Biochemist: The target is a DinB-like domain-containing protein from Gemmatimonas.

Target sequence: MPIIDVPEDKPVRHPEYVYMDYARHLSGRLRRTITGPMWHGPSLREALDGMNAAEAVERPIRSMKTVWEIVLHVTARAERARLRMDGLALEEPSPESDWPRIPIPCTAAAWEYSQAQMANAYRAMAVRVCEVMSSGFLKVVEKQSYNIATMADGVAEHGAYHAGQIVLLRKEIRSRRPRGANVTDLMW

Starting minibinder: MFDFDGFSPETREFLEELEENPDNPEVVAEILDEVAEYYKNSSDDEEFDKVLDAMFDILFERLAQ

All structures and binding outcomes here are predictions, with no experiments behind them.

In the first trial, what does F60L do to affinity?

Structural biologist: It raises predicted affinity and is carried forward. In binder helix 3, phenylalanine rests against the target's Y17 and M20. Leucine keeps both and adds D21 and R24, so it may fit this helical surface better. Elsewhere, binder A64 meets target Y17, while binder N41 loses its hydrogen bonding to target N120.

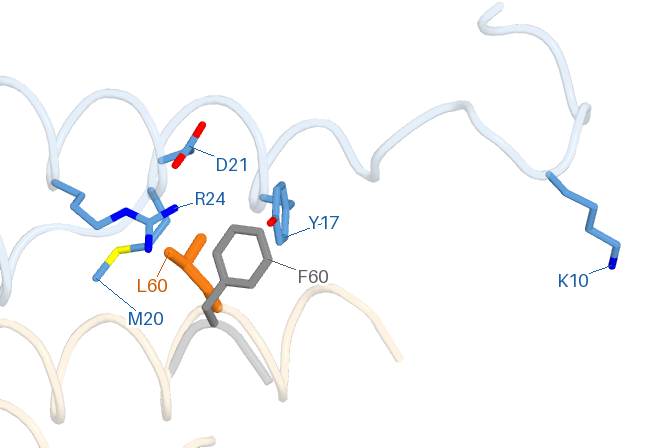
F60L beside target Y17, M20, D21 and R24, with the old side chain gray, the new one orange and target residues blue. These views use one predicted model apiece and draw its polar contacts as dashes; the text goes by what most predictions agree on, which may be fewer bonds.

Biochemist: Does L52R tend to improve or spoil binding?

Structural biologist: It is predicted to spoil it badly. The helix 3 leucine lies against target R31, A126 and V127, and with arginine the binder has no reliable placement. A long, positive side chain probably suits neither the nonpolar patch nor the neighboring arginine.

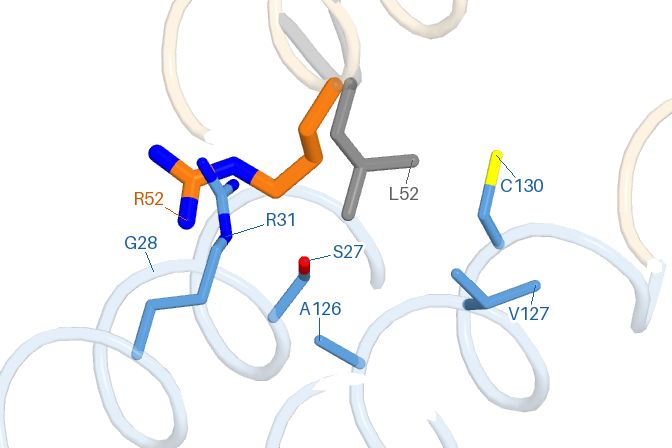
L52R overlaid on the earlier pose, near target R31, A126 and V127.

Biochemist: Tell me what L32I+L52K+L59Y does to affinity.

Structural biologist: It lowers predicted affinity sharply. Binder L32 had touched target V127, C130 and E131, binder L52 the patch around A126, and binder L59 target M20. No convincing complex emerges, and this trial cannot separate the substitutions' effects.

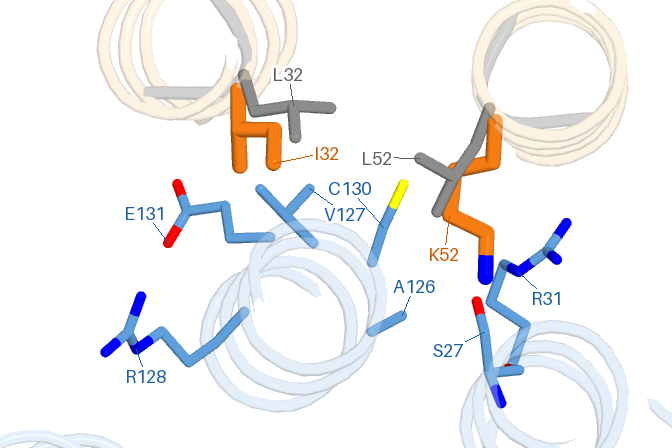
L32I+L52K overlaid on the earlier pose, near target R31, V127 and C130.

Biochemist: Is binding preserved, improved or reduced following D49E?

Structural biologist: Reduced, in the prediction. Either acid in helix 3 forms a salt bridge with target R31. Target R24 gains a salt bridge to binder D53 but loses contact with binder L60, so the longer glutamate may nudge the helix out of its preferred fit.

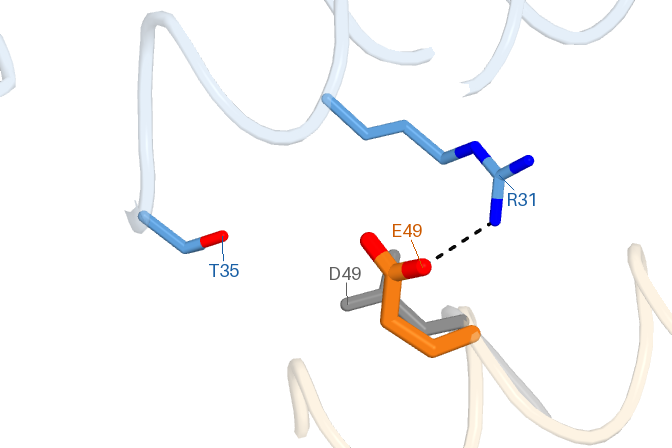
D49E beside target R31 and T35.

Biochemist: What is the expected effect of L32I alone?

Structural biologist: It is expected to diminish binding greatly. Leucine in helix 2 meets target V127, C130 and E131, whereas isoleucine leaves the docking uncertain. They are equally large and both nonpolar, so branching nearer the backbone is the likely problem.

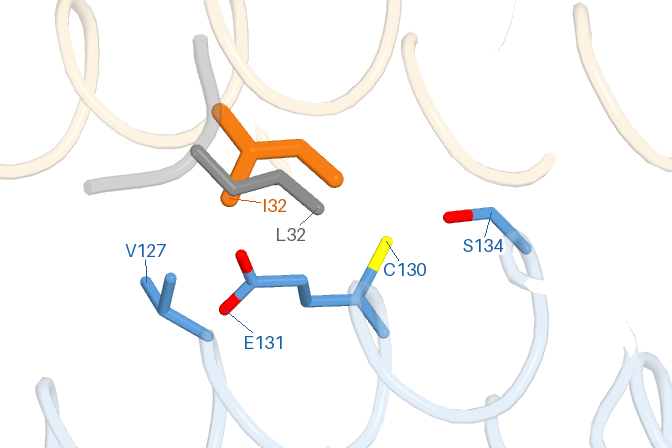
L32I beside target V127, C130 and E131.

Biochemist: What does S43V+L52R+F56M do to affinity?

Structural biologist: It reduces predicted affinity severely, leaving no dependable complex. Binder loop residue S43 only grazed target R123, but binder F56 spanned target M20, A23, R24, S27 and C130. L52R was damaging enough alone to account for this, so the other substitutions cannot be judged.

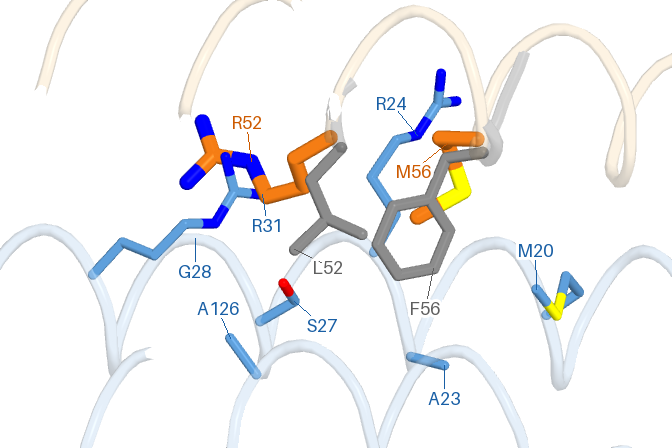
F56M+L52R overlaid on the earlier pose, near target M20, R24, S27 and R31.

Biochemist: Does A36L tend to improve or spoil binding?

Structural biologist: It improves modelled binding and joins F60L in the best design so far. Alanine in helix 2 reaches only target V127, while leucine also reaches R123 and A124. It plausibly fills spare room against that target helix, although binder K40 loses contact with target N120.

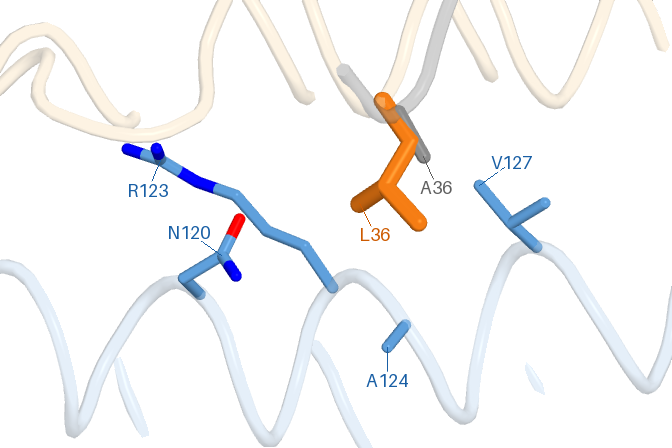
A36L beside target R123, A124 and V127.

Biochemist: Tell me what L36S does to affinity.

Structural biologist: It lowers computed affinity, so leucine stays. Serine keeps target V127 but gives up R123 and A124. Binder L32 and L52 gain contact with target V127, apparently without making up for the lost nonpolar bulk.

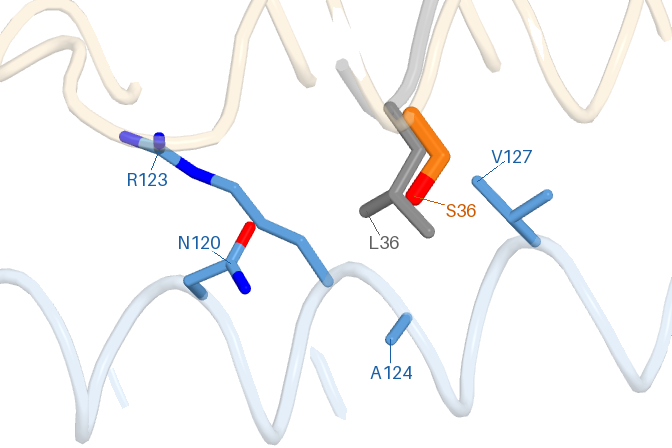
L36S beside target R123, A124 and V127.

Biochemist: Is binding preserved, improved or reduced following Y39F?

Structural biologist: Improved, by prediction, and the substitution is kept. Both helix 2 residues make a backbone hydrogen bond to target R123, and binder D45 loses some packing with target R45. These contacts don't explain why removing the hydroxyl helps.

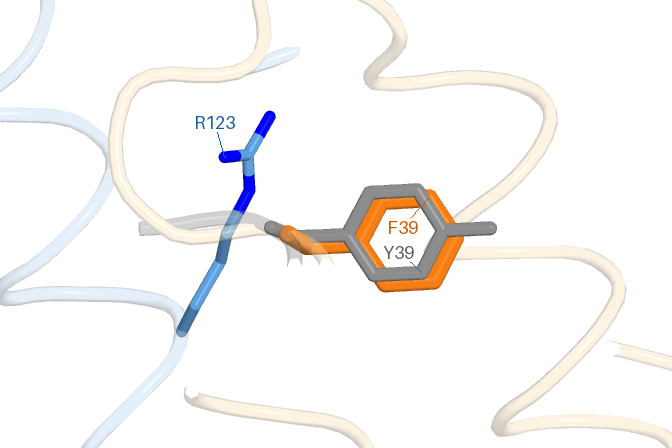
Y39F beside target R123.

Biochemist: What is the expected effect of F48W?

Structural biologist: It is expected to weaken binding greatly. The helix 3 phenylalanine sits against target R31, R123 and V127, and tryptophan loses R31. Binder D49 also loses its backbone hydrogen bond to that arginine, and binder L59 leaves target M20. The larger ring may shift the whole binder.

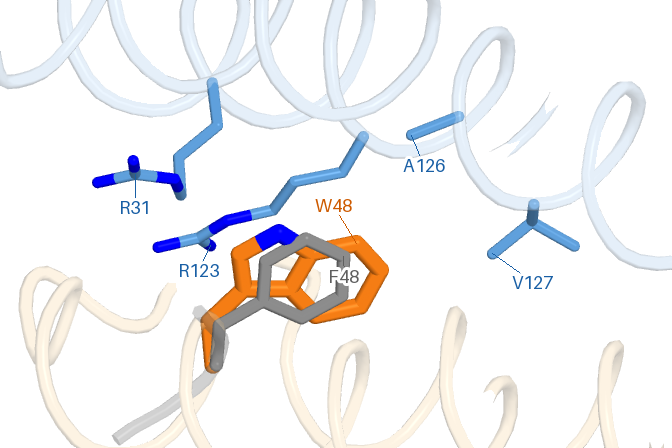
F48W beside target R31, R123 and V127.

Biochemist: What does L59R do to affinity?

Structural biologist: It reduces predicted affinity. This helix 3 position trades packing against target M20 for hydrogen bonds to the backbone of target C130 and E131. Those bonds may not repay the lost nonpolar contact and the cost of stripping water from arginine.

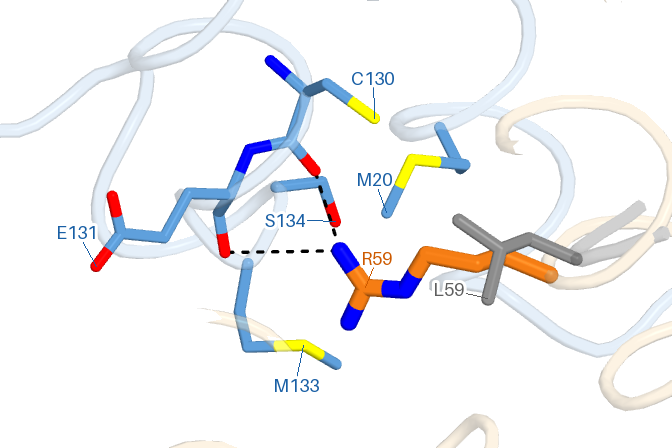
L59R beside target M20, C130 and E131.

Biochemist: Does P25R tend to improve or spoil binding?

Structural biologist: It seems to do neither in the prediction, so proline stays. Both touch target S135 from helix 2. Arginine adds a hydrogen bond to that residue's backbone, but binder D49 loses one to target T35, and the changes may cancel.

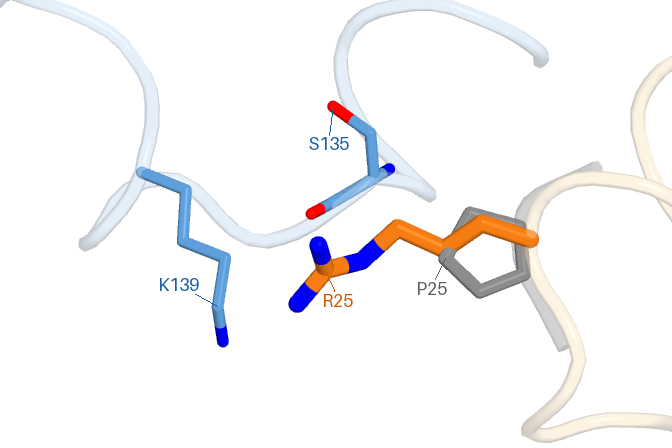
P25R beside target S135 and K139.

Biochemist: Tell me what D45S+L52Y+A64S does to affinity.

Structural biologist: It lowers predicted affinity drastically, with no credible bound arrangement. In helix 3, D45 had formed salt bridges with target R45 and R123, L52 had met target R31 and A126, and A64 had touched target Y17. Lost charge pairing or crowding by tyrosine could be responsible, but neither is isolated.

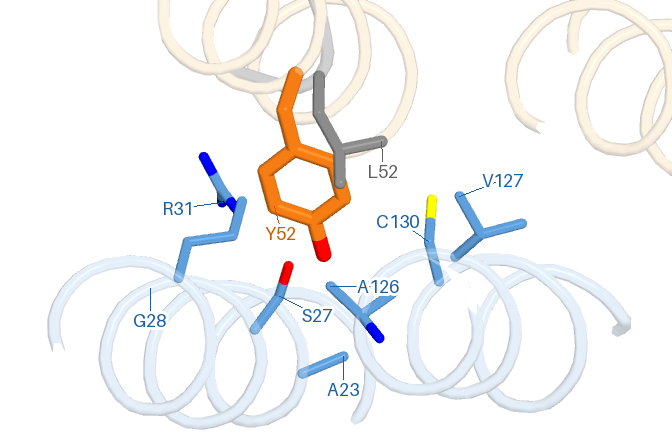
L52Y overlaid on the earlier pose, near target R31, A126 and V127.

Biochemist: Is binding preserved, improved or reduced following A29V+K40R+N41G?

Structural biologist: Predicted binding improves, making this the best design so far. Valine in helix 2 settles against target E131, and arginine in the loop against target N120, where their predecessors only brushed them. Glycine gives up asparagine's hydrogen bonds to N120 and just skims target A116. Closer packing or an easier loop turn may help, but the credit belongs to the set.

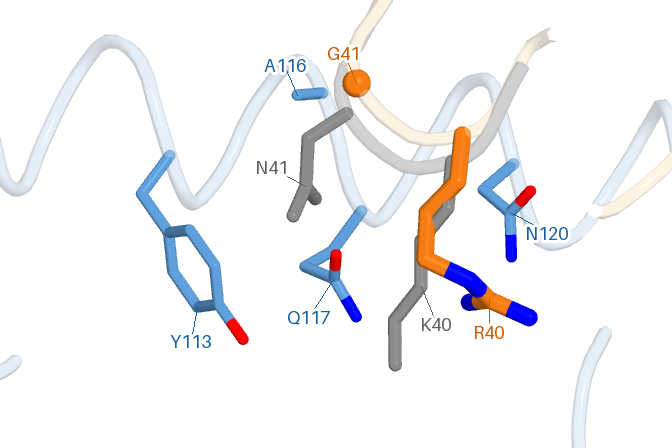
N41G+K40R beside target A116 and N120.

Biochemist: What is the expected effect of the reversal L60F?

Structural biologist: It is expected to diminish binding greatly. Phenylalanine holds target M20 and D21 but loses Y17 and R24, and binder F56 and A64 lose contacts too. Despite gains elsewhere, leucine again appears the better shape here.

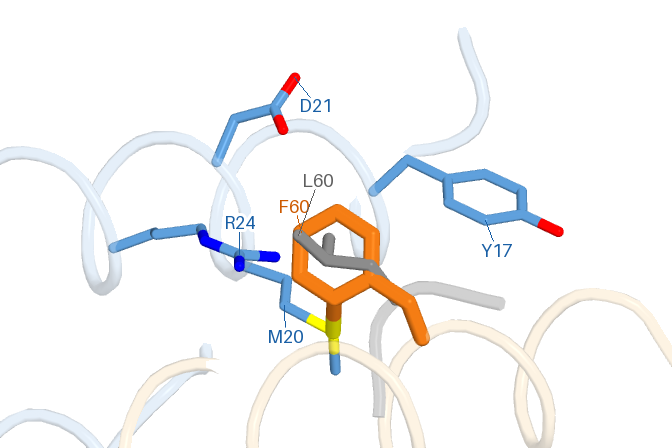
L60F beside target Y17, M20, D21 and R24.

Biochemist: What does L52E+D57E+L63R do to affinity?

Structural biologist: It reduces computed affinity steeply, and the binder cannot be placed with confidence. Charges replace leucines that met target R31 and A126 from position 52, and target E16, Y17 and M20 from position 63. The acid paired with target R24 also lengthens. Lost nonpolar packing is a plausible cause, though no single substitution can be blamed.

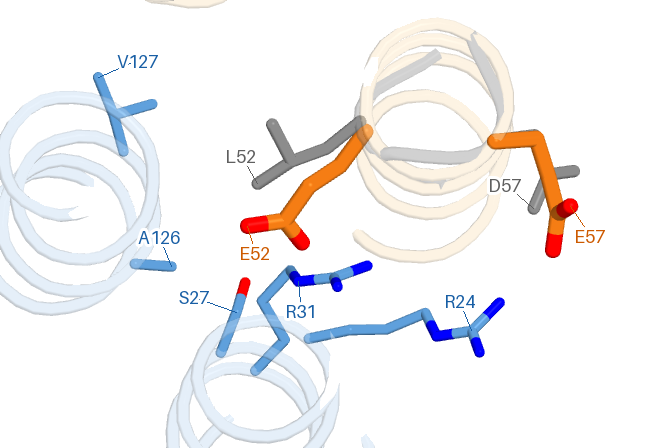
L52E+D57E overlaid on the earlier pose, near target R24, R31 and A126.

Biochemist: Does F39D tend to improve or spoil binding?

Structural biologist: It is predicted to spoil it badly, with no trustworthy docking. Phenylalanine's link to target R123 was a backbone hydrogen bond, which aspartate could in principle keep. Since tyrosine also supports a complex, an aromatic ring may help hold this part of the binder in shape.

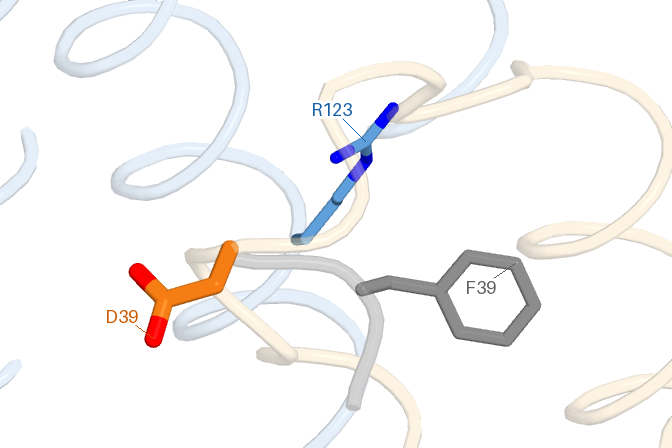
F39D overlaid on the earlier pose, near target R123.

Biochemist: Tell me what L59P does to affinity.

Structural biologist: It lowers modelled affinity sharply. Leucine had rested on target M20, and with proline no clear binding mode appears. Proline lacks the backbone amide hydrogen that a helix uses, so it probably distorts helix 3.

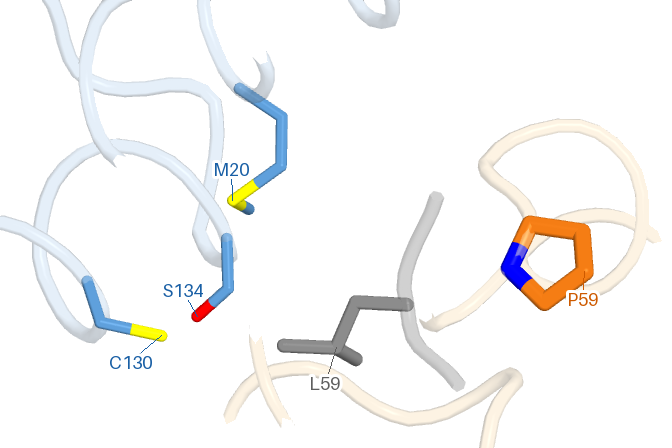
L59P overlaid on the earlier pose, near target M20, C130 and S134.

Biochemist: Which design is best overall?

Structural biologist: The one carrying A29V+A36L+Y39F+K40R+N41G+F60L. Its predicted binding is far better than the starting design's, and its interface is modelled with confidence.

Final sequence: MFDFDGFSPETREFLEELEENPDNPEVVVEILDEVLEYFRGSSDDEEFDKVLDAMFDILLERLAQ

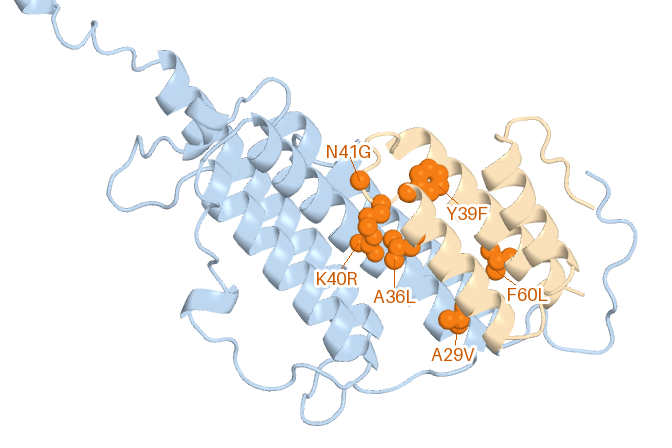
The final complex, with the target pale blue, the binder pale orange and side chains that differ from the start as orange spheres.

Biochemist: What does this target want from a binder?

Structural biologist: The predictions favor closely fitted nonpolar side chains against the target's helices. Binder L32, L36, F48 and L52 cover target R31 and the face running from R123 to E131. Binder F56, L59, L60 and L63 gather around target M20. Shape matters, with leucine preferred over isoleucine at 32, over alanine or serine at 36, and over phenylalanine at 60.

Beside that core, the favored design pairs aspartates with the target's arginines: binder D45 with R45 and R123, binder D49 and D53 with R31, and binder D57 with R24. The predictions also favor binder F39 and, as a group, V29, R40 and G41.

On the binder, they argue against tryptophan at 48, glutamate at 49, aspartate at 39, and arginine or proline at 59. They also favor keeping L52, since every variant replacing it fares far worse, although only arginine is tried alone.